# Recognition of a competence regulator by an antibody Fv

The target was a regulator of competence-specific genes from Gammaproteobacteria. Its binding site combined a patch of aromatic and aliphatic side chains with several basic residues.

Target sequence: MSDFSDFLREQFSHLGDVSVRRMFGGAGLFCDGLMFALVADEVVYLKVDDHNRAAFEEKELEPFVYQRKAQPVTLSYHRAPEEIFDDPDAARYWGRLALDAAVRGRKT

Starting antibody Fv: VH: EVQLVESGGGLVQPGRSLRLSCTASGFTFKDSASDWVRQAPGKGLEWVAEIQNEAKNYHTEYAESVKGRFTISRDDSKSIVYLQMNSLRTEDTALYYCTRFLIKDDEDFGLVIDIVWGKGTTVTVSS VL: DIQMTQSPSSVSASVGDRVTITCRASQSISNDLNWYQQKPGKAPKLLIYKASNLKSGVPSRFSGSGSGTDFTLTISSLQPEDFASYFCQQEYSSKSTFGGGTKVEME

Predicted structure:
């Protein structure tokens, strides 16, 4: 487990029980068993849905792209704003946006 | 759960046509590219064709062995992918699979990549 | 088109054996290689994507390595359910291609 992943787990600890699991060639961040963030090449991507998309688009936060057959496949995870690393209130706000999207996607 | 079911296979004479269908069900993710892959009896796998989703303007690609004779298409409202096979040859005899690339959120594993395969439909081209 | 040369075409092995299968691409495909397992009468199942990433739920005895032109699938300790055919597939090009396959059978 990388130091960066440990830092992120702590940075988002206000959301609840945050854990890190290796996946997708990088790492996933989970809160109470729900994945809300993807980490690839030390870039953090937060879960996005139709409810929170405008916040990400307003800041021009680009989606994670998986390359397949030289064609991009965009995921519903968008780059987190840089302020989450230095501002605890930003980490709380953006982390909550992502976790709420994960909860909505859980169709129980 | 995601399922793909192929249909439309059968026994036909060389030079004739068949249309295969692939019906998708159980999808909880946005539409993605779909492919046809065939396997001749006792042989390996051969990619046949791909059609992209609407965001990529339904772009198509074909293996050289079928280009000009086969046409892949899709009807997203019915979740069906088609393969129109014209001017069939004996070497087109195979089990035809449809496949679909998926990226999905799994409650146990998080973000998962998969390539889902149907059970296939048999096409036999024989005099 | 990118040709995938897979070897060996078959291997006889016993439970517990280490099995190694190779694929060579006719040009660099970066790490854009999948490995599949296919049992008789069944559709292939994805084991590994992007050369070395295990698909969720695939046992850790399977591993993939390589980049560029030379790729390897390894089964560290063969189990009874692993007797099957294995195929590599490049997804570097929009015209995907498969290797010829390797049949792993009981000695």
């Amino acid at each position: 487990m990388s130091d960066f992943s440990d830092f992120l787990r702590e940075q988002f600890s206000h959301l609840g029980d945050v854990s890190v699991r290796r996946m997708f060639g990088g790492a996933g961040l989970f809160c109470d068993g729900l994945m809300f963030a993807l980490v690839a090449d030390e870039v953090v991507y937060l879960k996005v849905d139709d409810h929170n998309r405008a916040a990400f688009e307003e800041k021009e936060l680009e989606p994670f792209v998986y390359q397949r057959k030289a064609q991009p496949v965009t995921l519903s995870y968008h780059r987190a704003p840089e302020e989450i690393f230095d501002d605890p209130d930003a980490a709380r706000y953006w982390g909550r946006l992502a976790l709420d999207a994960a909860v909505r996607g859980r169709k129980t | 759960e995601v399922q793909l079911v192929e249909s439309g296979g059968g026994l036909v004479q060389p030079g004739r046509s068949l249309r295969l269908s692939c019906t998708a069900s159980g999808f909880t993710f946005k539409d993605s590219a779909s492919d046809w892959v065939r396997q001749a009896p006792g042989k390996g796998l051969e990619w046949v064709a791909e059609i992209q989703n609407e965001a990529k303007n339904y772009h198509t690609e074909y293996a050289e062995s079928v280009k000009g004779r086969f046409t892949i298409s899709r009807d997203d409202s019915k979740s069906i992918v088609y393969l129109q096979m014209n001017s069939l040859r004996t070497e087109d005899t195979a089990l035809y699979y449809c496949t679909r690339f998926l990226i999905k959120d799994d409650e146990d594993f998080g973000l998962v990549i998969d390539i889902v395969w149907g059970k296939g439909t048999t096409v036999t081209v024989s005099s | 088109d990118i040709q995938m040369t897979q070897s060996p075409s078959s291997v006889s092995a016993s439970v517990g054996d280490r099995v190694t299968i190779t694929c060579r691409a006719s040009q660099s495909i970066s790490n854009d290689l999948n490995w599949y397992q296919q049992k008789p009468g069944k559709a292939p199942k994805l084991l590994i994507y992007k050369a070395s990433n295990l698909k969720s739920g695939v046992p850790s005895r399977f591993s993939g390595s390589g980049s560029g032109t030379d790729f390897t699938l390894t089964i560290s300790s063969l189990q009874p359910e692993d007797f099957a055919s294995y195929f590599c597939q490049q997804e570097y090009s929009s015209k995907s291609t498969f290797g010829g396959g390797t049949k792993v059978e009981m000695e």

The structures were modeled, so every effect on binding described here should be read as a prediction, not a measurement. Numbering is sequential along each chain; binder residues are marked heavy or light, and unmarked residues belong to the target.

At the outset, CDR-H3 laid heavy F101, I103, L111 and I113 against a nonpolar surface formed by the target's F24, M35, Y66, V73, L75 and Y77. Heavy D35, heavy E50 and light E91 gathered around the basic pair R68 and K69. Each variant was made from, and compared with, the best design so far, called the working design.

## CDR-H3 and the aromatic patch

The first variant combined heavy F109->I with light S94->Y, and predicted affinity was essentially unchanged. Either side chain at heavy 109 only grazed R21, M23 and F30. The tyrosine in CDR-L3 reached Q71, adding a hydrogen bond and packing that serine had lacked. These contacts brought no net benefit, and the starting design was retained.

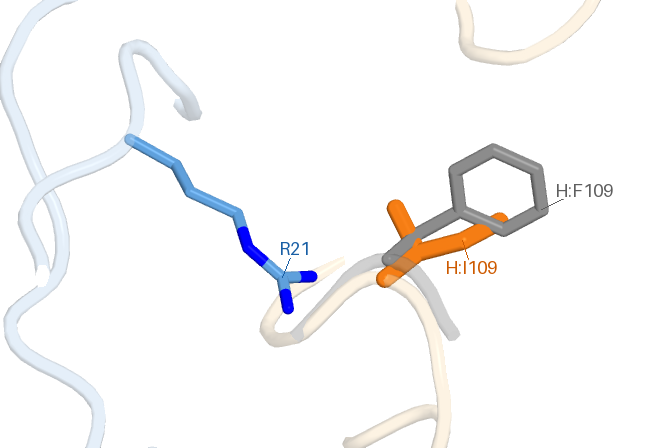
Heavy F109->I near R21, with the old side chain in gray, the new one in orange and the target in blue. In every panel, a dashed line is a polar contact in that particular model; a bond that most other predictions lack is treated as absent in the text.

Heavy F101->D with heavy I113->M was far inferior by the score. The phenylalanine had rested against Y66, R68 and V73, and the isoleucine against F24 and Y66. The variant could not be placed reliably on the target. Putting a carboxylate into largely nonpolar surroundings was a plausible cause, although the methionine may have contributed.

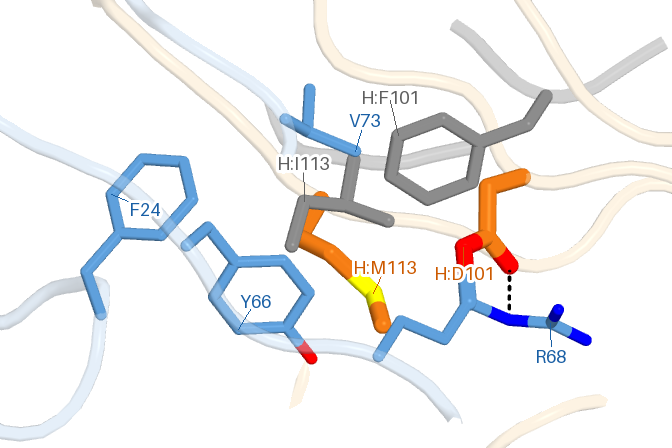
Heavy F101->D and heavy I113->M with the target's F24, Y66, R68 and V73.

With heavy D108->E and heavy I113->Y, predicted affinity increased. The glutamate preserved a hydrogen bond from its backbone to R21, and the tyrosine took over the packing against F24 and Y66. Elsewhere, light N53 gained a hydrogen bond to the G25 backbone, while heavy D35 lost its salt bridge to R68. These mixed changes did not clearly explain the gain. Both substitutions entered the working design.

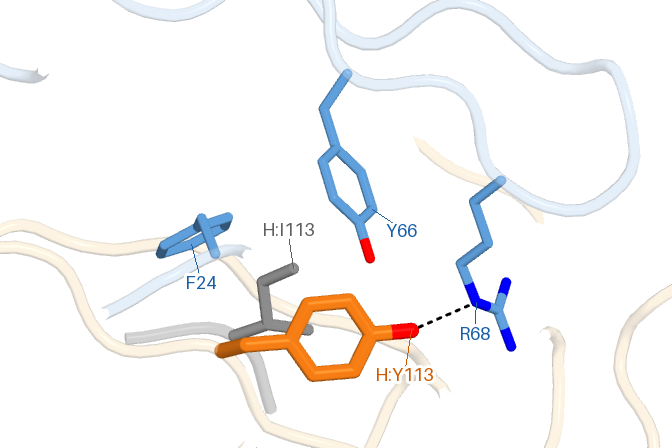
Heavy I113->Y beside the target's F24, Y66 and R68.

Heavy I103->D together with light K50->T was predicted to diminish binding sharply. The isoleucine had spanned F24, Y66 and L75, whereas aspartate reached only L75. In CDR-L2, the lysine had lain along Y66, and the shorter threonine made no lasting contact. Both substitutions thus withdrew cover from Y66, which probably contributed to the loss.

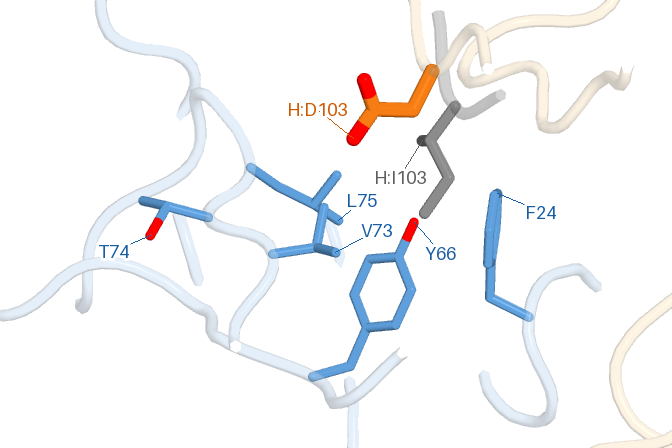
Heavy I103->D among the target's F24, Y66, V73 and L75.

## The basic pair and the flanks of CDR-H3

Pairing heavy I115->V with light E91->G decreased predicted affinity greatly. The valine gave up only a glancing contact with R68. The glycine, however, removed a salt bridge to R68 and most of the contact with K69, making the missing CDR-L3 glutamate the likelier cause.

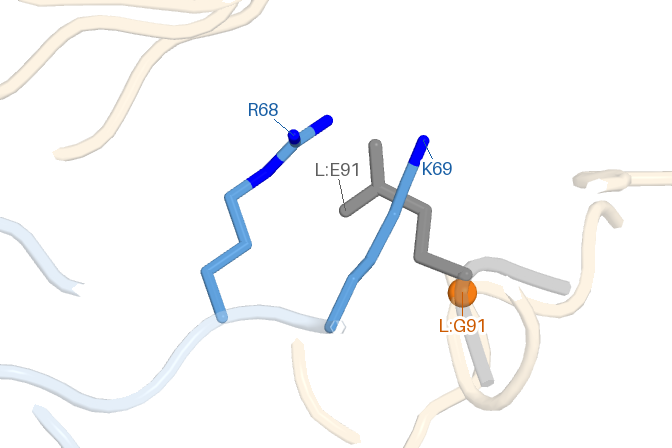
Light E91->G next to the target's R68 and K69.

A variant carrying heavy F101->W and heavy E107->Y was markedly inferior by the score. In the working design, the phenylalanine had met R68 and V73, and the glutamate had leaned on the helical residue R106. No dependable model of the new complex emerged, so crowding by the larger rings remained a conjecture.

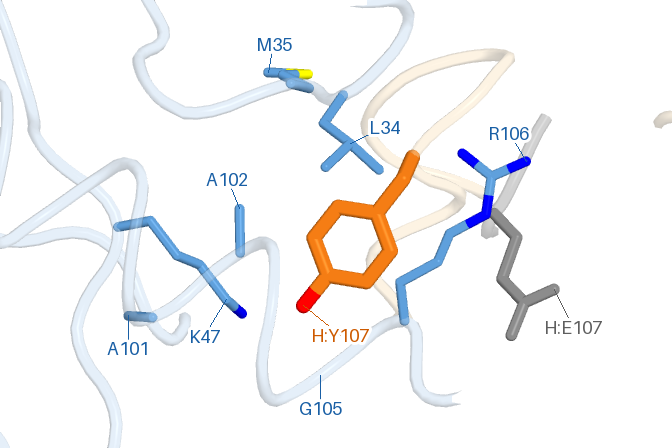
Heavy E107->Y with the target's M35, K47, A102, G105 and R106.

Heavy E107->W and heavy G110->L were jointly predicted to diminish binding severely. Despite its size, the tryptophan made less contact with R106 than glutamate had. The leucine pressed against M23 and F30, where glycine had only skirted F30 and M35. Neighboring heavy L111 gained M23 but left Y77, suggesting that added bulk had shifted the loop.

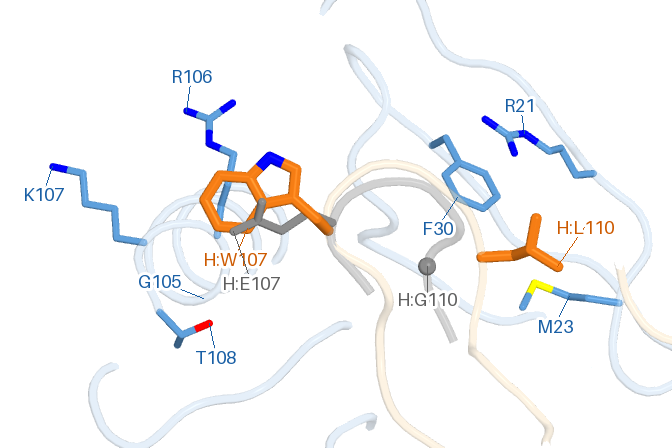
Heavy G110->L and heavy E107->W with the target's R21, M23, F30 and R106.

Heavy F109->A with heavy Y113->L was predicted to boost binding. The alanine replaced a ring that had hardly engaged the target, and the leucine maintained contact with F24 and Y66. Around them, heavy D35 recovered its salt bridge to R68, heavy F101 returned to Y66, and heavy D105 settled against Y77. The smaller side chains may have let CDR-H3 seat more comfortably, and both were carried forward.

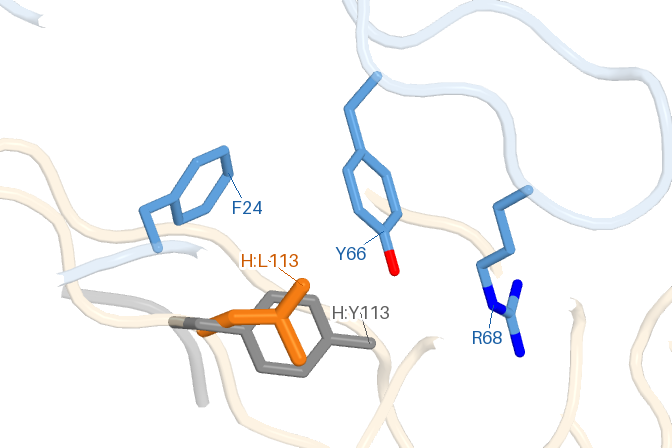
Heavy Y113->L beside the target's F24, Y66 and R68.

After heavy F101->E and light E91->W, predicted affinity decreased steeply. The new glutamate formed a salt bridge with R68 but abandoned Y66 and V73. The tryptophan lay against R68, without the former salt bridge or the backbone hydrogen bond to K69. Acid and aromatic ring apparently could not trade places around this arginine.

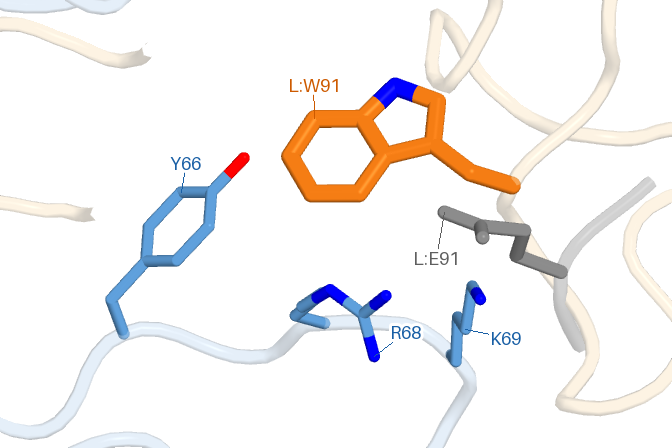
Light E91->W with the target's Y66, R68 and K69.

Heavy L113->V combined with light S96->R was about level with the working design by the score. Valine kept F24 but fell short of Y66. The arginine, replacing a serine that had brushed K69, brought a like charge close to R68, and heavy-chain salt bridges to the basic pair were lost. New hydrogen bonds to Q71 and the A70 backbone may have compensated. Neither substitution was kept.

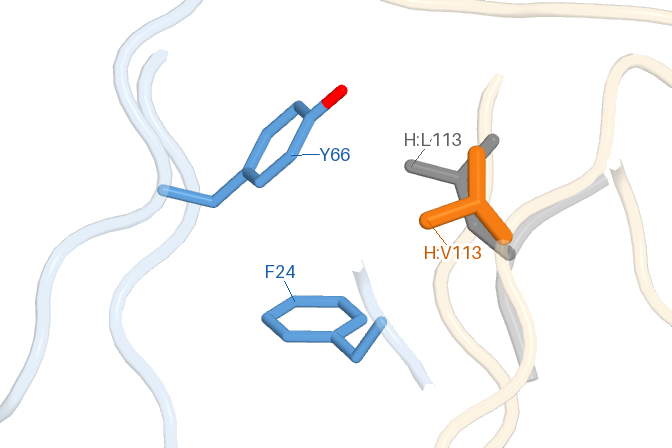
Heavy L113->V near the target's F24 and Y66.

The variant with heavy E107->Y and light E91->F was far inferior by the score. The tyrosine preserved a backbone hydrogen bond with M35 and packing against A102 and G105, but gave up a salt bridge to K47. The phenylalanine still touched R68 but could not pair with its charge, and it lost K69. Heavy D35 and heavy E50 also shed salt bridges. Aromatic packing seemed a poor replacement for charge pairing.

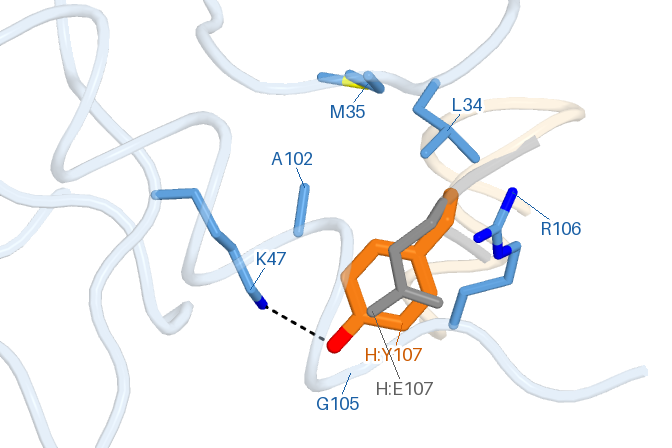
Heavy E107->Y among the target's L34, M35, K47, A102, G105 and R106.

## The CDR-H3 glycine beside F30 and M35

Heavy G110->E with light S94->T was predicted to diminish binding substantially. The threonine, like serine, stayed at the margin of K69. The glutamate turned glycine's faint contacts into packing against F30 and M35 and added a salt bridge to R21. However, heavy E107 lost its backbone hydrogen bond with M35, and heavy D105 came away from Y77. The local gains probably came at the expense of the loop's overall fit.

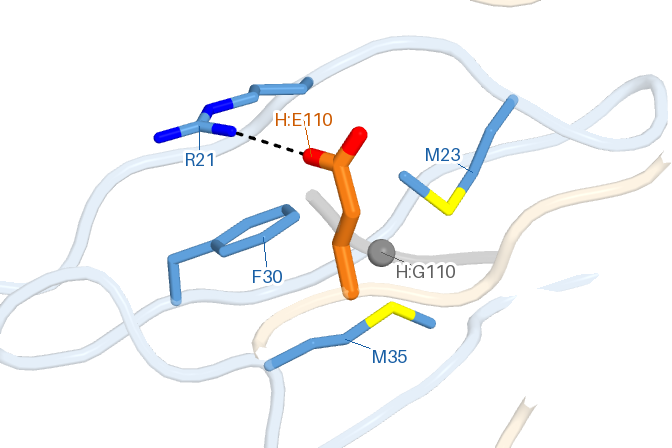
Heavy G110->E facing the target's R21, M23, F30 and M35.

Heavy E108->D and heavy G110->P produced a large decrease in predicted affinity. Proline rested on F30, while heavy 108 lost its backbone hydrogen bond to R21, and the same links to M35 and Y77 disappeared again. Aspartate had supported the R21 bond in the starting design, so suspicion fell mainly on proline, whose ring restricts the backbone.

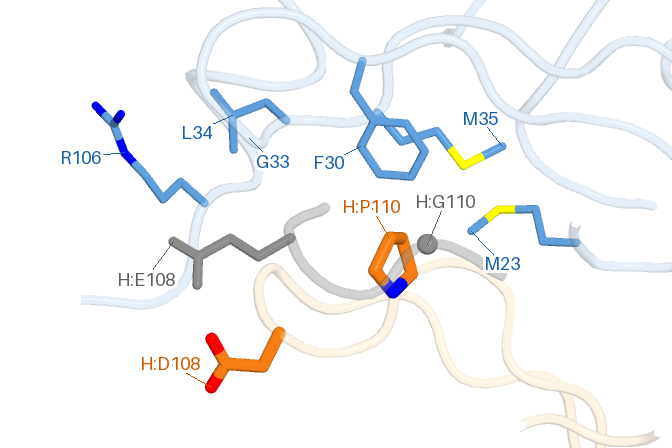
Heavy G110->P and heavy E108->D with the target's M23, F30, M35 and R106.

## The surrounding loops

The combination of heavy K56->L and light N53->G was greatly inferior by the score. The CDR-H2 lysine had touched Q71 and P72 and donated a hydrogen bond to the P72 backbone. Leucine, with no side-chain donor, retained only Q71. The glycine in CDR-L2 relinquished contact with G25. Either loss could have mattered.

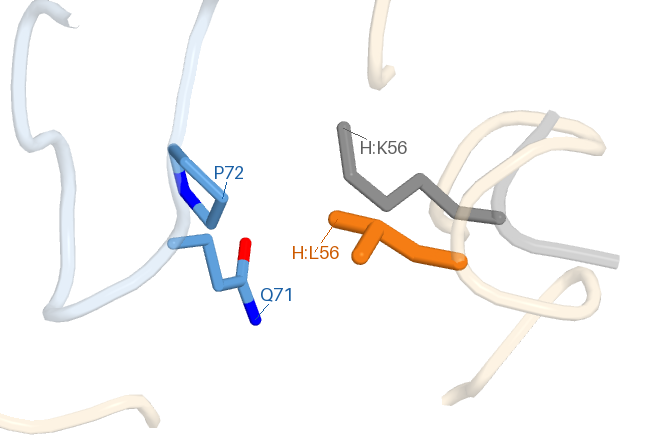
Heavy K56->L beside the target's Q71 and P72.

Light N53->Q with light S93->I left predicted affinity about where it had been. The longer amide stayed against G25 and added a hydrogen bond to its backbone, while isoleucine engaged K69 as little as serine had. Heavy D35 and heavy E50 lost their salt bridges to R68, perhaps offsetting the new bond. The working design stood.

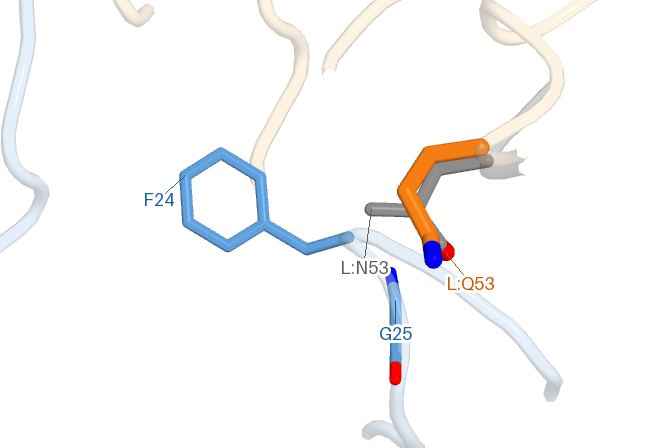
Light N53->Q near the target's F24 and G25.

Heavy A33->I with heavy V112->I was superior by the score. The CDR-H1 isoleucine lightly touched V73 as well as R68, which alanine had already approached, and heavy 112 made no persistent target contact in either form. Elsewhere, heavy E108 acquired a salt bridge to R106. The direct contacts explained little, so the benefit may have come from support for the loops. Both substitutions were adopted.

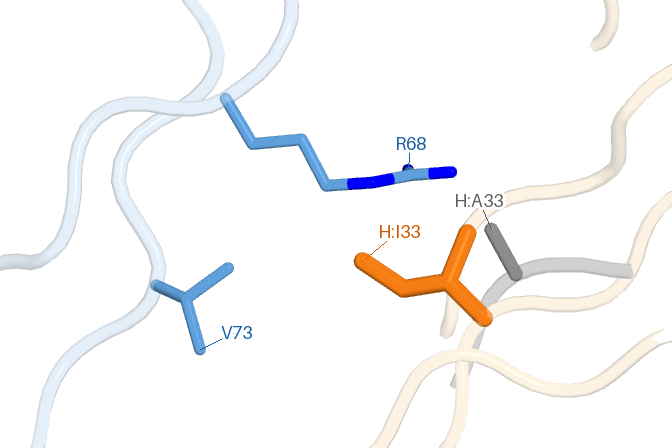
Heavy A33->I next to the target's R68 and V73.

With heavy D35->M and heavy E108->W, predicted affinity decreased sharply. Methionine left only marginal contacts where aspartate had formed salt bridges to R68 and K69. Tryptophan kept the backbone hydrogen bond to R21 and spread over G33, L34 and R106, but forfeited the salt bridge to R106. The added surface apparently did not repay the lost charge pairs, and the variant was set aside.

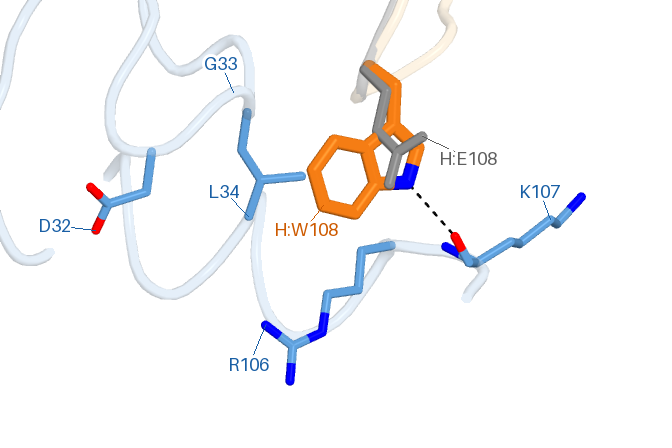
Heavy E108->W with the target's G33, L34 and R106.

## The interface as a whole

The best design carried heavy A33->I, D108->E, F109->A, V112->I and I113->L, with the light chain unchanged. It was far superior to the starting design by the score.

Final sequence: VH: EVQLVESGGGLVQPGRSLRLSCTASGFTFKDSISDWVRQAPGKGLEWVAEIQNEAKNYHTEYAESVKGRFTISRDDSKSIVYLQMNSLRTEDTALYYCTRFLIKDDEEAGLILDIVWGKGTTVTVSS VL: DIQMTQSPSSVSASVGDRVTITCRASQSISNDLNWYQQKPGKAPKLLIYKASNLKSGVPSRFSGSGSGTDFTLTISSLQPEDFASYFCQQEYSSKSTFGGGTKVEME

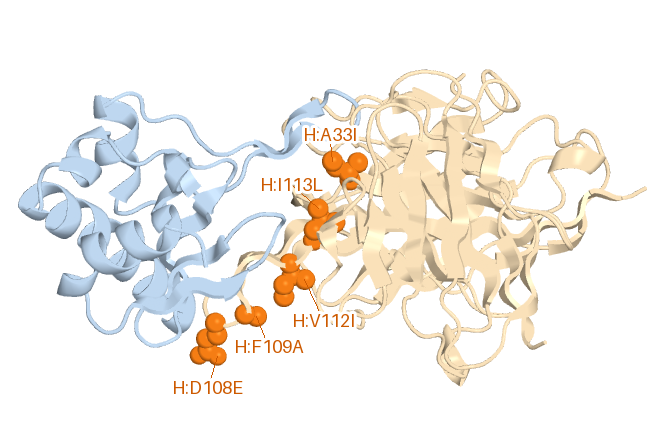
The final complex, with the target in pale blue, the binder in pale orange and the side chains that differ from the start as orange spheres.

The predictions favored a binder that covered the nonpolar patch around F24 and Y66 with phenylalanine at heavy 101 and aliphatic side chains at heavy 103, 111 and 113. Heavy 113 accepted several hydrophobic shapes, and heavy 109 needed no ring. They also favored acids opposite the target's basic residues: heavy D35, heavy E50 and light E91 at R68 and K69, heavy D105 and heavy E107 at K47, and heavy E108 at R106. Lysines at heavy 56 and light 50 supplied both packing and hydrogen bonds to the target backbone, and an amide at light 53 met G25.

Because substitutions came in pairs, the firmest lessons were those that recurred. Every variant that replaced heavy F101, heavy E107, heavy G110 or light E91 was predicted to bind much more weakly. The predictions therefore favored keeping glycine at heavy 110, keeping acids off the aromatic patch, and avoiding bulky nonpolar replacements for salt-bridging acids, even where they offered new contacts.